A binder for this site on the Activator of Hsp90 ATPase homologue 1/2-like C-terminal domain-containing protein has to satisfy two kinds of chemistry at once. Aromatic and aliphatic side chains on the target's strands lie beside loops and helical turns rich in glutamate, serine and asparagine. Covering nonpolar surface is generally favorable, but any polar group buried along with it loses its water and needs a new partner.

The target sequence is: MENTALRLEASKSFDVSVGELYKAWNTPEALKEWWQPSGSKLKSVELDVKEGGTFKYEFEGKDGETSVVITGEYQEVKENEKLAYSWNWNIPNSEVKEAEHELTVIFVAKGEGSEIKVTQENFENEESINPHQEGWDKALNDLHSYLSK

The starting binder, a helical minibinder of 88 residues, is: SRRERLKRIKRMIKRVLGRKEPIGRREFNRLIGPLYFMLWGEPDAADELRRLLRERGGEDPREFFEEVYDIFERFEEKVEREEEEEEE

All structures and binding outcomes here are computational estimates, and none has been measured. Each candidate carries one or more binder mutations and is compared with the parent sequence, meaning the best design up to that point.

The first candidate, G33V in helix 2, is predicted to improve binding. The starting binder cannot be placed reliably on the target, whereas this one settles with V33 against target W89 and E98. Valine supplies nonpolar surface that glycine lacks and makes the backbone less flexible, and either effect could help seat the helix. G33V is carried forward.

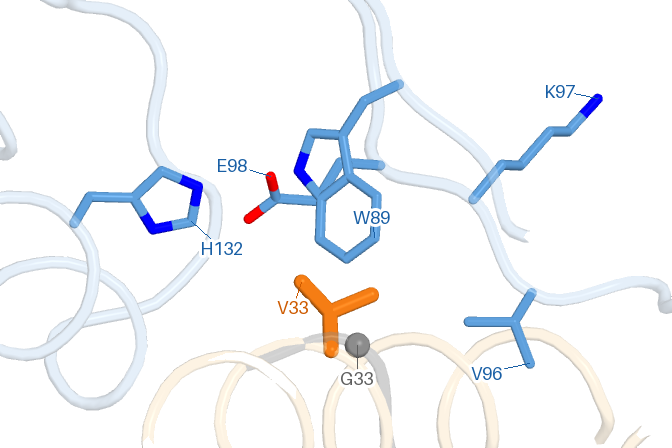
G33V is shown with target W89, V96, K97, E98 and H132, with the old side chain in gray, the new one in orange and the target's residues in blue. Dashes in these pictures mark polar contacts in a single prediction; the description keeps to bonds found in a majority of the models.

With V16F in helix 1 and P43Y in helix 3, predicted affinity rises. Binder P43 only grazes target S38, while the tyrosine lies against target S40, E60, G61 and K62 and hydrogen-bonds to the backbone of K41. Binder G41 also gains a backbone hydrogen bond with target S38. Position 16 has no consistent contact before or after, so the tyrosine is the more visible explanation, although this pairing cannot separate their effects. Both mutations join the parent sequence.

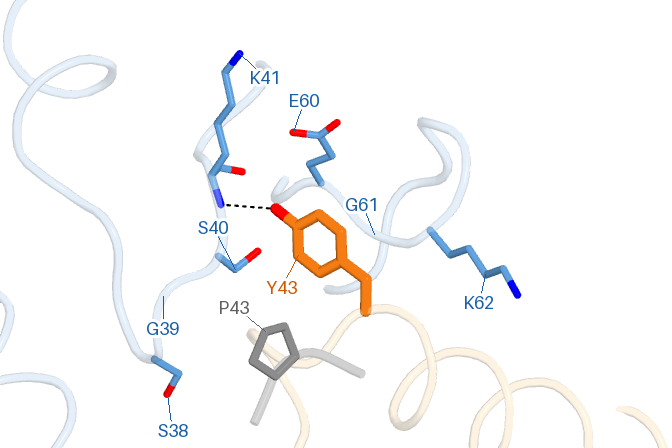
P43Y is shown with target S38 through K41 and E60 through K62.

R30E, in helix 2, is predicted to impair binding. The arginine touches target N125 and forms a salt bridge with E127. The glutamate finds hydrogen bonds to target H101 and S128, but it also sits near the negative charge of target E98, and binder F37 loses contact with target P131 and H132. In this parent sequence, repulsion and lost packing may outweigh the new bonds. The mutation is set aside.

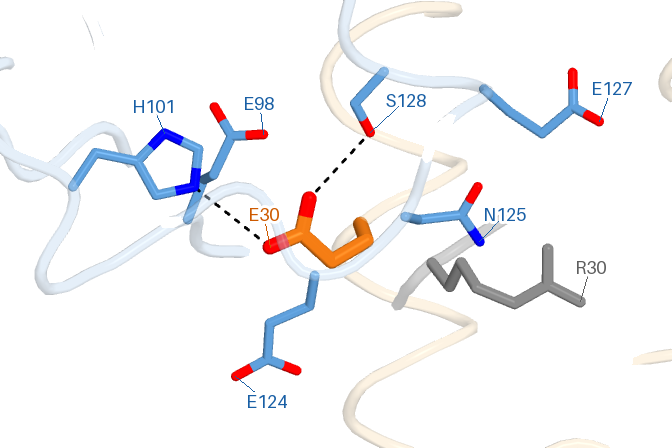
R30E is shown with target E98, H101, E124, N125, E127 and S128.

Combining R30Q and Y36F in helix 2 with R50K in helix 3 makes predicted binding weaker. The binder shifts, and Q30 reaches target A99, H101, F123 and nearby backbone, giving up the salt bridge to E127. Without a hydroxyl, binder F36 lacks the tyrosine's hydrogen bond to the target S67 backbone, and it also leaves W89 and I91. Binder K50 pairs with target D63 in place of E65. No single mutation can be blamed, and none is kept.

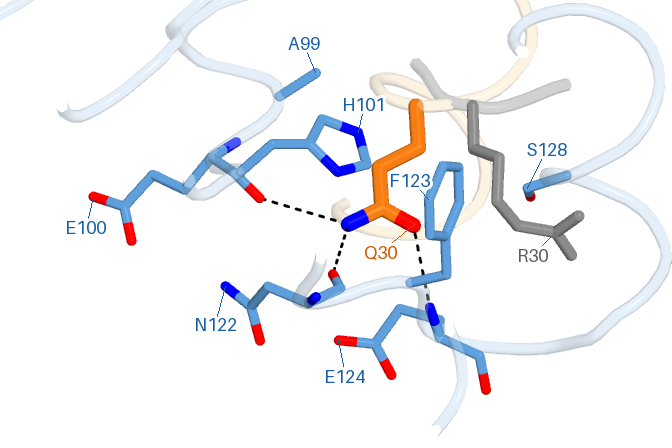
R30Q is shown with target A99, H101, F123 and E124, with the old binder laid onto the new pose.

When Y36M is made alone, predicted affinity falls. Binder Y36 spans target S67, V68, W89 and I91 and hydrogen-bonds to the S67 backbone, while methionine retains only I91. A flexible chain probably covers this patch of strands less well than a broad, rigid ring. The parent sequence keeps its tyrosine.

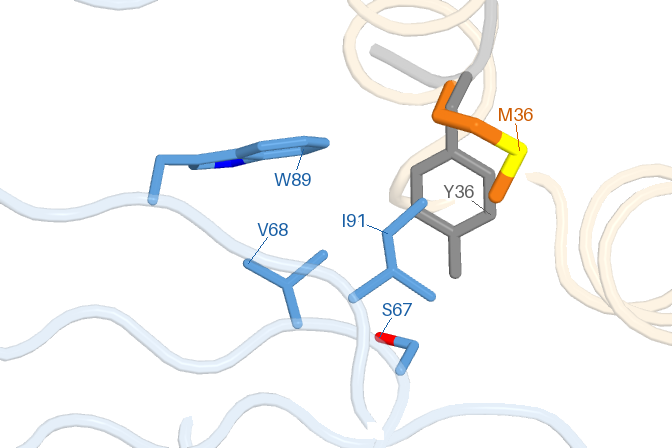
Y36M is shown with target S67, V68, W89 and I91.

The pair W40M in helix 2 and D47E in helix 3 is predicted to impair binding. Methionine keeps the tryptophan's contacts with target S40, F59 and V68, but loses P37, S38, W89 and a hydrogen bond to S67. At binder position 47, either acid touches target K62 and lies near the like charge of E65. Thinner packing at position 40 is a plausible cause, though it is not isolated here. Both mutations are dropped.

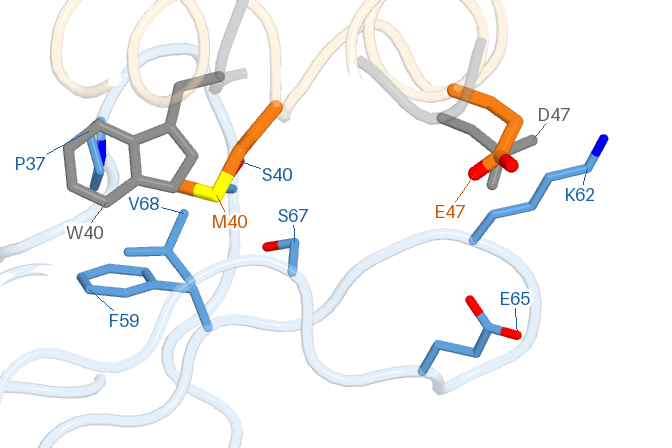
W40M and D47E are shown with target P37, S40, F59, K62, E65, S67 and V68.

For R30A, F37P and R50Q together, predicted binding is weaker. Removing the arginines removes their salt bridges to target E127 and E65. Binder F37 reaches target W89, P131 and H132, whereas proline touches only W89. Proline also lacks a backbone NH and may distort helix 2. Any of these costs could contribute, and the parent sequence stands.

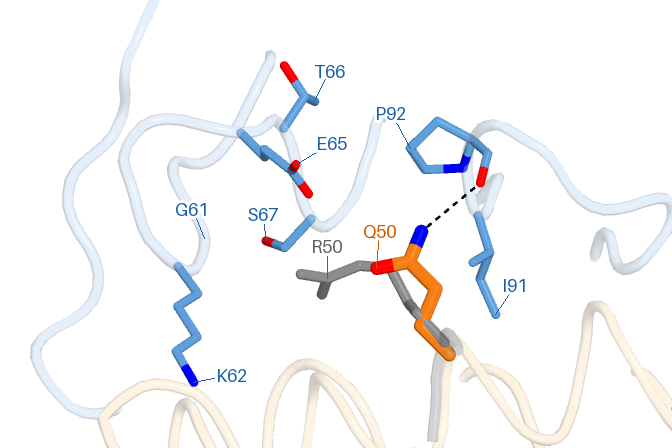
R50Q is shown with target K62, E65, S67, I91 and P92.

K14Q, in helix 1, leaves predicted binding essentially unchanged. Neither lysine nor glutamine makes a lasting contact with the target, which probably explains why losing the charge matters so little. The mutation is not adopted.

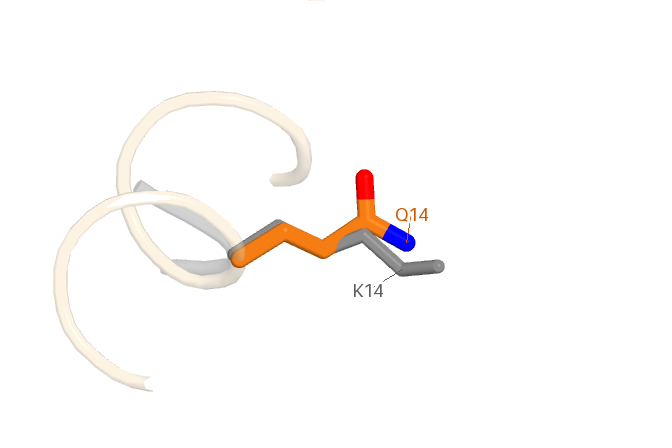
K14Q is shown with no target residue close enough to be drawn.

With R30F and Y36F in helix 2 and D44E in helix 3, predicted affinity falls sharply. This candidate has no dependable placement, so only the old contacts can be read: binder R30 pairs with target E127, binder Y36 bonds to the target S67 backbone, and binder D44 pairs with target K62. Disturbing polar contacts across the interface all at once may be too much, but the individual effects are unknown. The candidate is discarded.

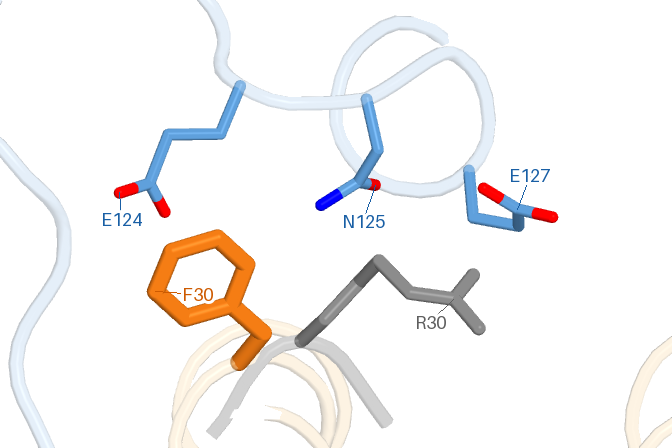
R30F is shown with target E124, N125 and E127, with the variant laid onto the earlier design's pose.

R30N, F37N and W40F, all in helix 2, are together predicted to impair binding severely. Again, no reliable bound arrangement emerges. The asparagines remove the charge that pairs with target E127 and the ring that covers target W89, P131 and H132, while phenylalanine cannot make the tryptophan's hydrogen bond to target S67. The helix plausibly loses too much of its grip, and the parent sequence is retained.

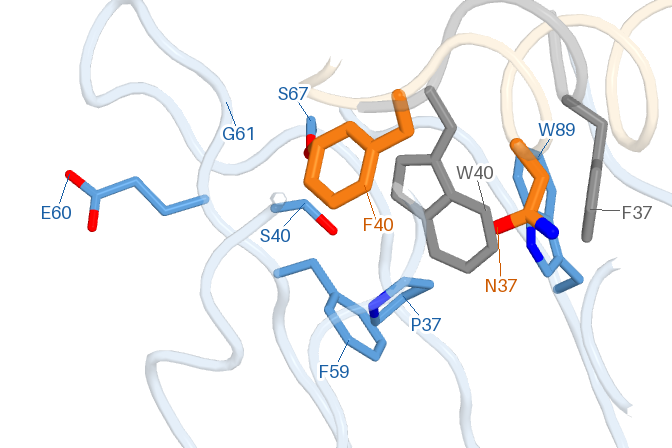
W40F and F37N are shown with target P37, S40, F59, S67 and W89.

The combination of M12F in helix 1 with R30E and P34T in helix 2 is predicted to improve binding. Binder E30 nestles against target A99, H101 and F123, with hydrogen bonds to H101, N125, S128 and the backbone of E124 and N125. Binder T34 hydrogen-bonds to target S128 and H132 and touches P131, where proline only rests against E127. Binder F12 keeps the methionine's contact with target E127, and binder R19 now supplies a salt bridge to that glutamate. In exchange, binder Y36 lets go of target S67 and W89.

Since R30E alone lowers predicted affinity, its neighbors evidently matter. One reading is that replacing the proline lets helix 2 seat the carboxylate among hydrogen-bond donors and clear of target E98, although M12F may also contribute. All three mutations are carried forward.

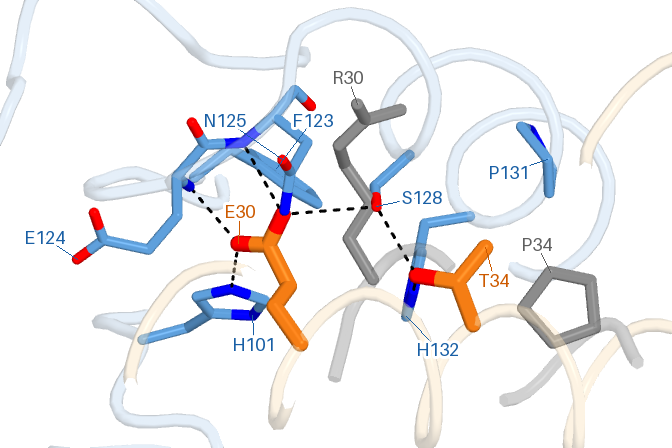
R30E and P34T are shown with target H101, N125, S128, P131 and H132, with the old binder laid onto the new pose.

E27Q, early in helix 2, makes no appreciable difference to predicted affinity. Both residues lean on target N125 and hydrogen-bond to it through their own backbone, an interaction that should need no particular side-chain charge. The parent sequence keeps E27.

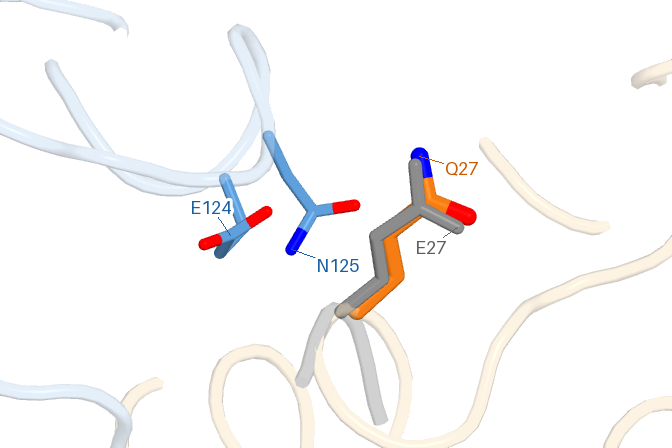
E27Q is shown with target E124 and N125.

With W40L alone, predicted binding is stronger. In this parent sequence the tryptophan touches target P37, S40 and W89 and hydrogen-bonds to S40, while leucine fits against target P37, F59 and V68. The backbones of binder F37 and G41 gain hydrogen bonds to target S38, and F37 trades target P131 for H132. A compact, branched side chain may suit this nonpolar patch and let the helix end approach the target loop. Methionine and phenylalanine came with other mutations in an earlier parent sequence, so they offer no clean comparison. W40L is kept.

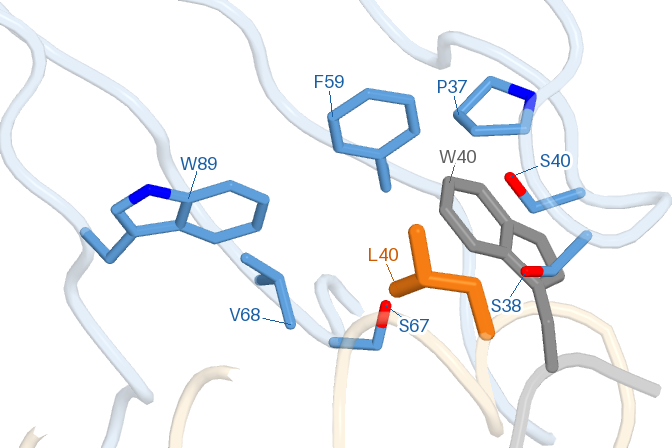
W40L is shown with target P37, S38, S40, F59, V68 and W89.

After R15K in helix 1, predicted affinity holds about level. The arginine only brushes target E127 and the lysine makes fuller contact, but that brings no evident benefit, perhaps because binder R19 already pairs with this glutamate. R15 stays.

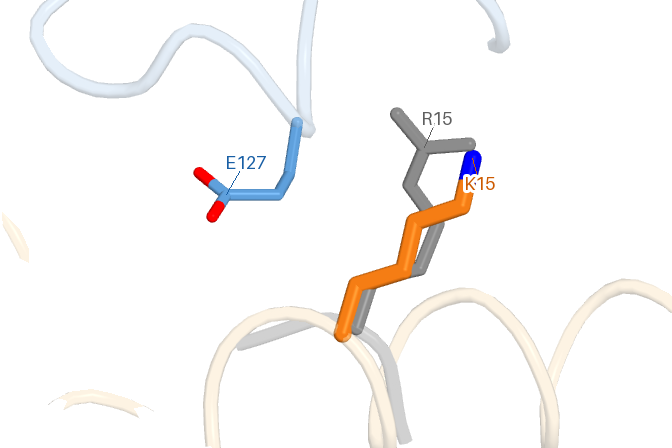
R15K is shown with target E127.

Pairing E27Q with R54S in helix 3 leaves predicted binding much the same. Binder position 27 again keeps its contacts with target N125, and the serine gives up only a glancing contact with target N93. Binder Y43 loses target E60, and binder R50 loses its bond to the target S67 backbone, with no clear net cost. Neither mutation is adopted.

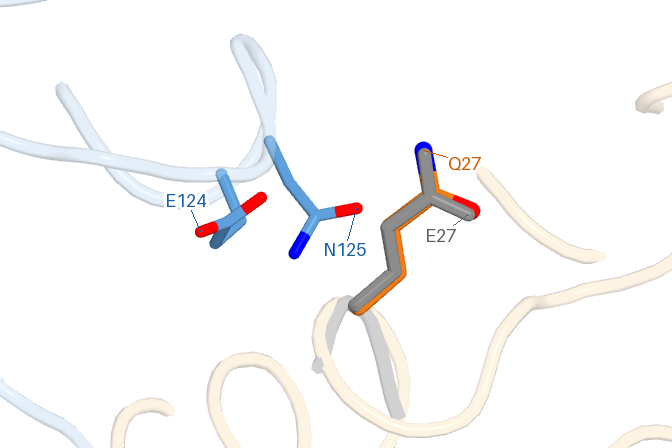
E27Q is shown beside target E124 and N125.

R15K, L31I and Y36F together have little effect on predicted affinity. Binder K15 forms a salt bridge with target E127 as binder R19 loses its own, which may be an even trade. In helix 2, I31 meets target N125 more loosely than leucine does, and F36 keeps target I91 but loses V68. The tyrosine hydroxyl seems dispensable here, where it no longer bonds to target S67. The parent sequence is unchanged.

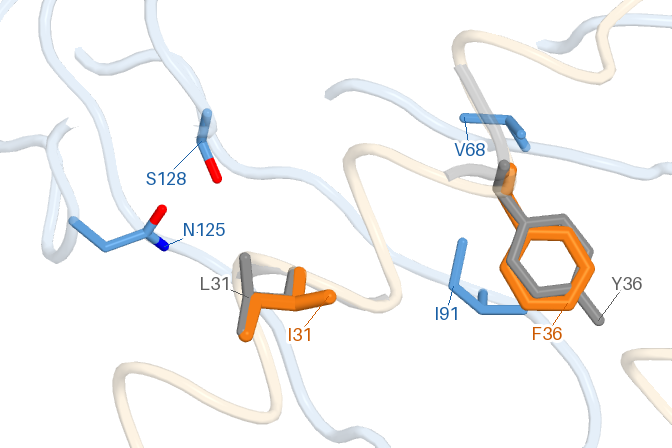
Y36F and L31I are shown with target V68, I91, N125 and S128.

With F16V and E30D, predicted binding is about as strong as that of the parent sequence. Valine loses the phenylalanine's contact with target E127. The shorter aspartate no longer lies against target A99, H101 and F123, yet it preserves the hydrogen bonds to H101, N125, S128 and the loop backbone. This suggests that the carboxylate's partners matter more than side-chain length. Neither mutation is carried forward.

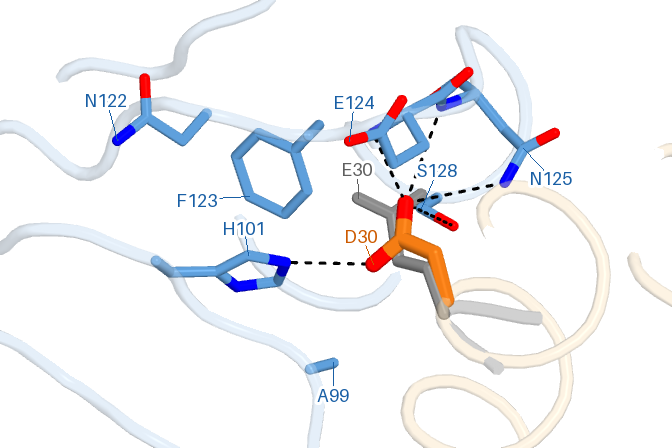
E30D is shown with target A99, H101, F123, E124, N125 and S128.

F12Y together with L31N is predicted to impair binding. Binder Y12 keeps the ring's contacts with target E127 and P131 and adds a hydrogen bond to S128, while binder N31 replaces leucine's packing against target N125 with hydrogen bonds to N125 and S128. However, binder R19 loses target N125 and E127, and binder E27 loses its backbone bond to N125. The new polar groups may displace existing partners while paying to shed water. Both mutations are dropped.

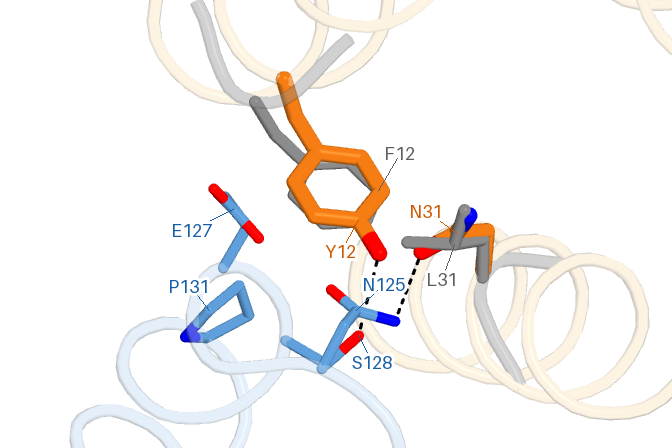
F12Y and L31N are shown with target N125, E127, S128 and P131.

The best design overall carries M12F, V16F, R30E, G33V, P34T, W40L and P43Y. Its interface is modelled with confidence, and its predicted binding is far stronger than that of the starting binder.

Its sequence is: SRRERLKRIKRFIKRFLGRKEPIGRREFNELIVTLYFMLLGEYDAADELRRLLRERGGEDPREFFEEVYDIFERFEEKVEREEEEEEE

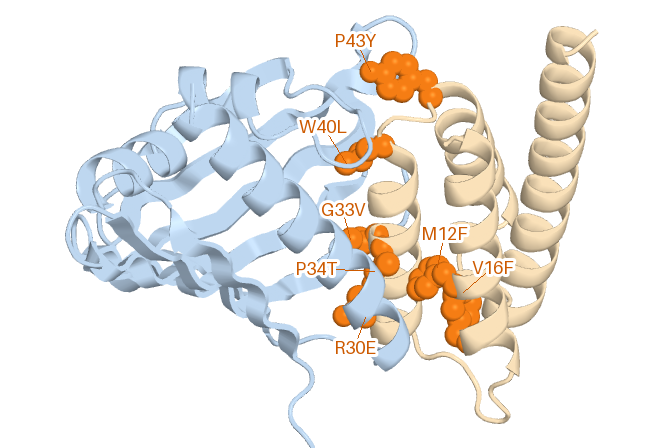
The whole final complex is shown with the target in pale blue, the binder in pale orange and the side chains that differ from the start as orange spheres.

The predictions favor a binder whose helix 2 carries the interface with a nonpolar stretch and a polar one. The nonpolar stretch uses valine at 33 against target W89 and A99, an aromatic ring at 36 by target I91, phenylalanine at 37 against target W89 and H132, and leucine at 40 against target P37, F59 and V68. The polar stretch uses a carboxylate at 30, together with threonine at 34, to engage target H101, N125, S128 and H132. On one flank, binder F12 covers target P131, and binder R8, R19 and R26 meet target E134, E127 and E124, respectively. On the other, binder Y43 lies along target E60 through K62, and binder D44 pairs with that lysine.

The predictions argue against glycine at binder position 33, methionine at 36, and glutamate at 30 without its accompanying mutations. They also disfavor combinations that put proline or asparagine at 37, or that add polar groups at 12 and 31. Positions 14, 15, 27 and 54 tolerate the mutations tried but offer no predicted gain. On this surface, a new hydrogen bond is worth judging by the packing and polar contacts it displaces.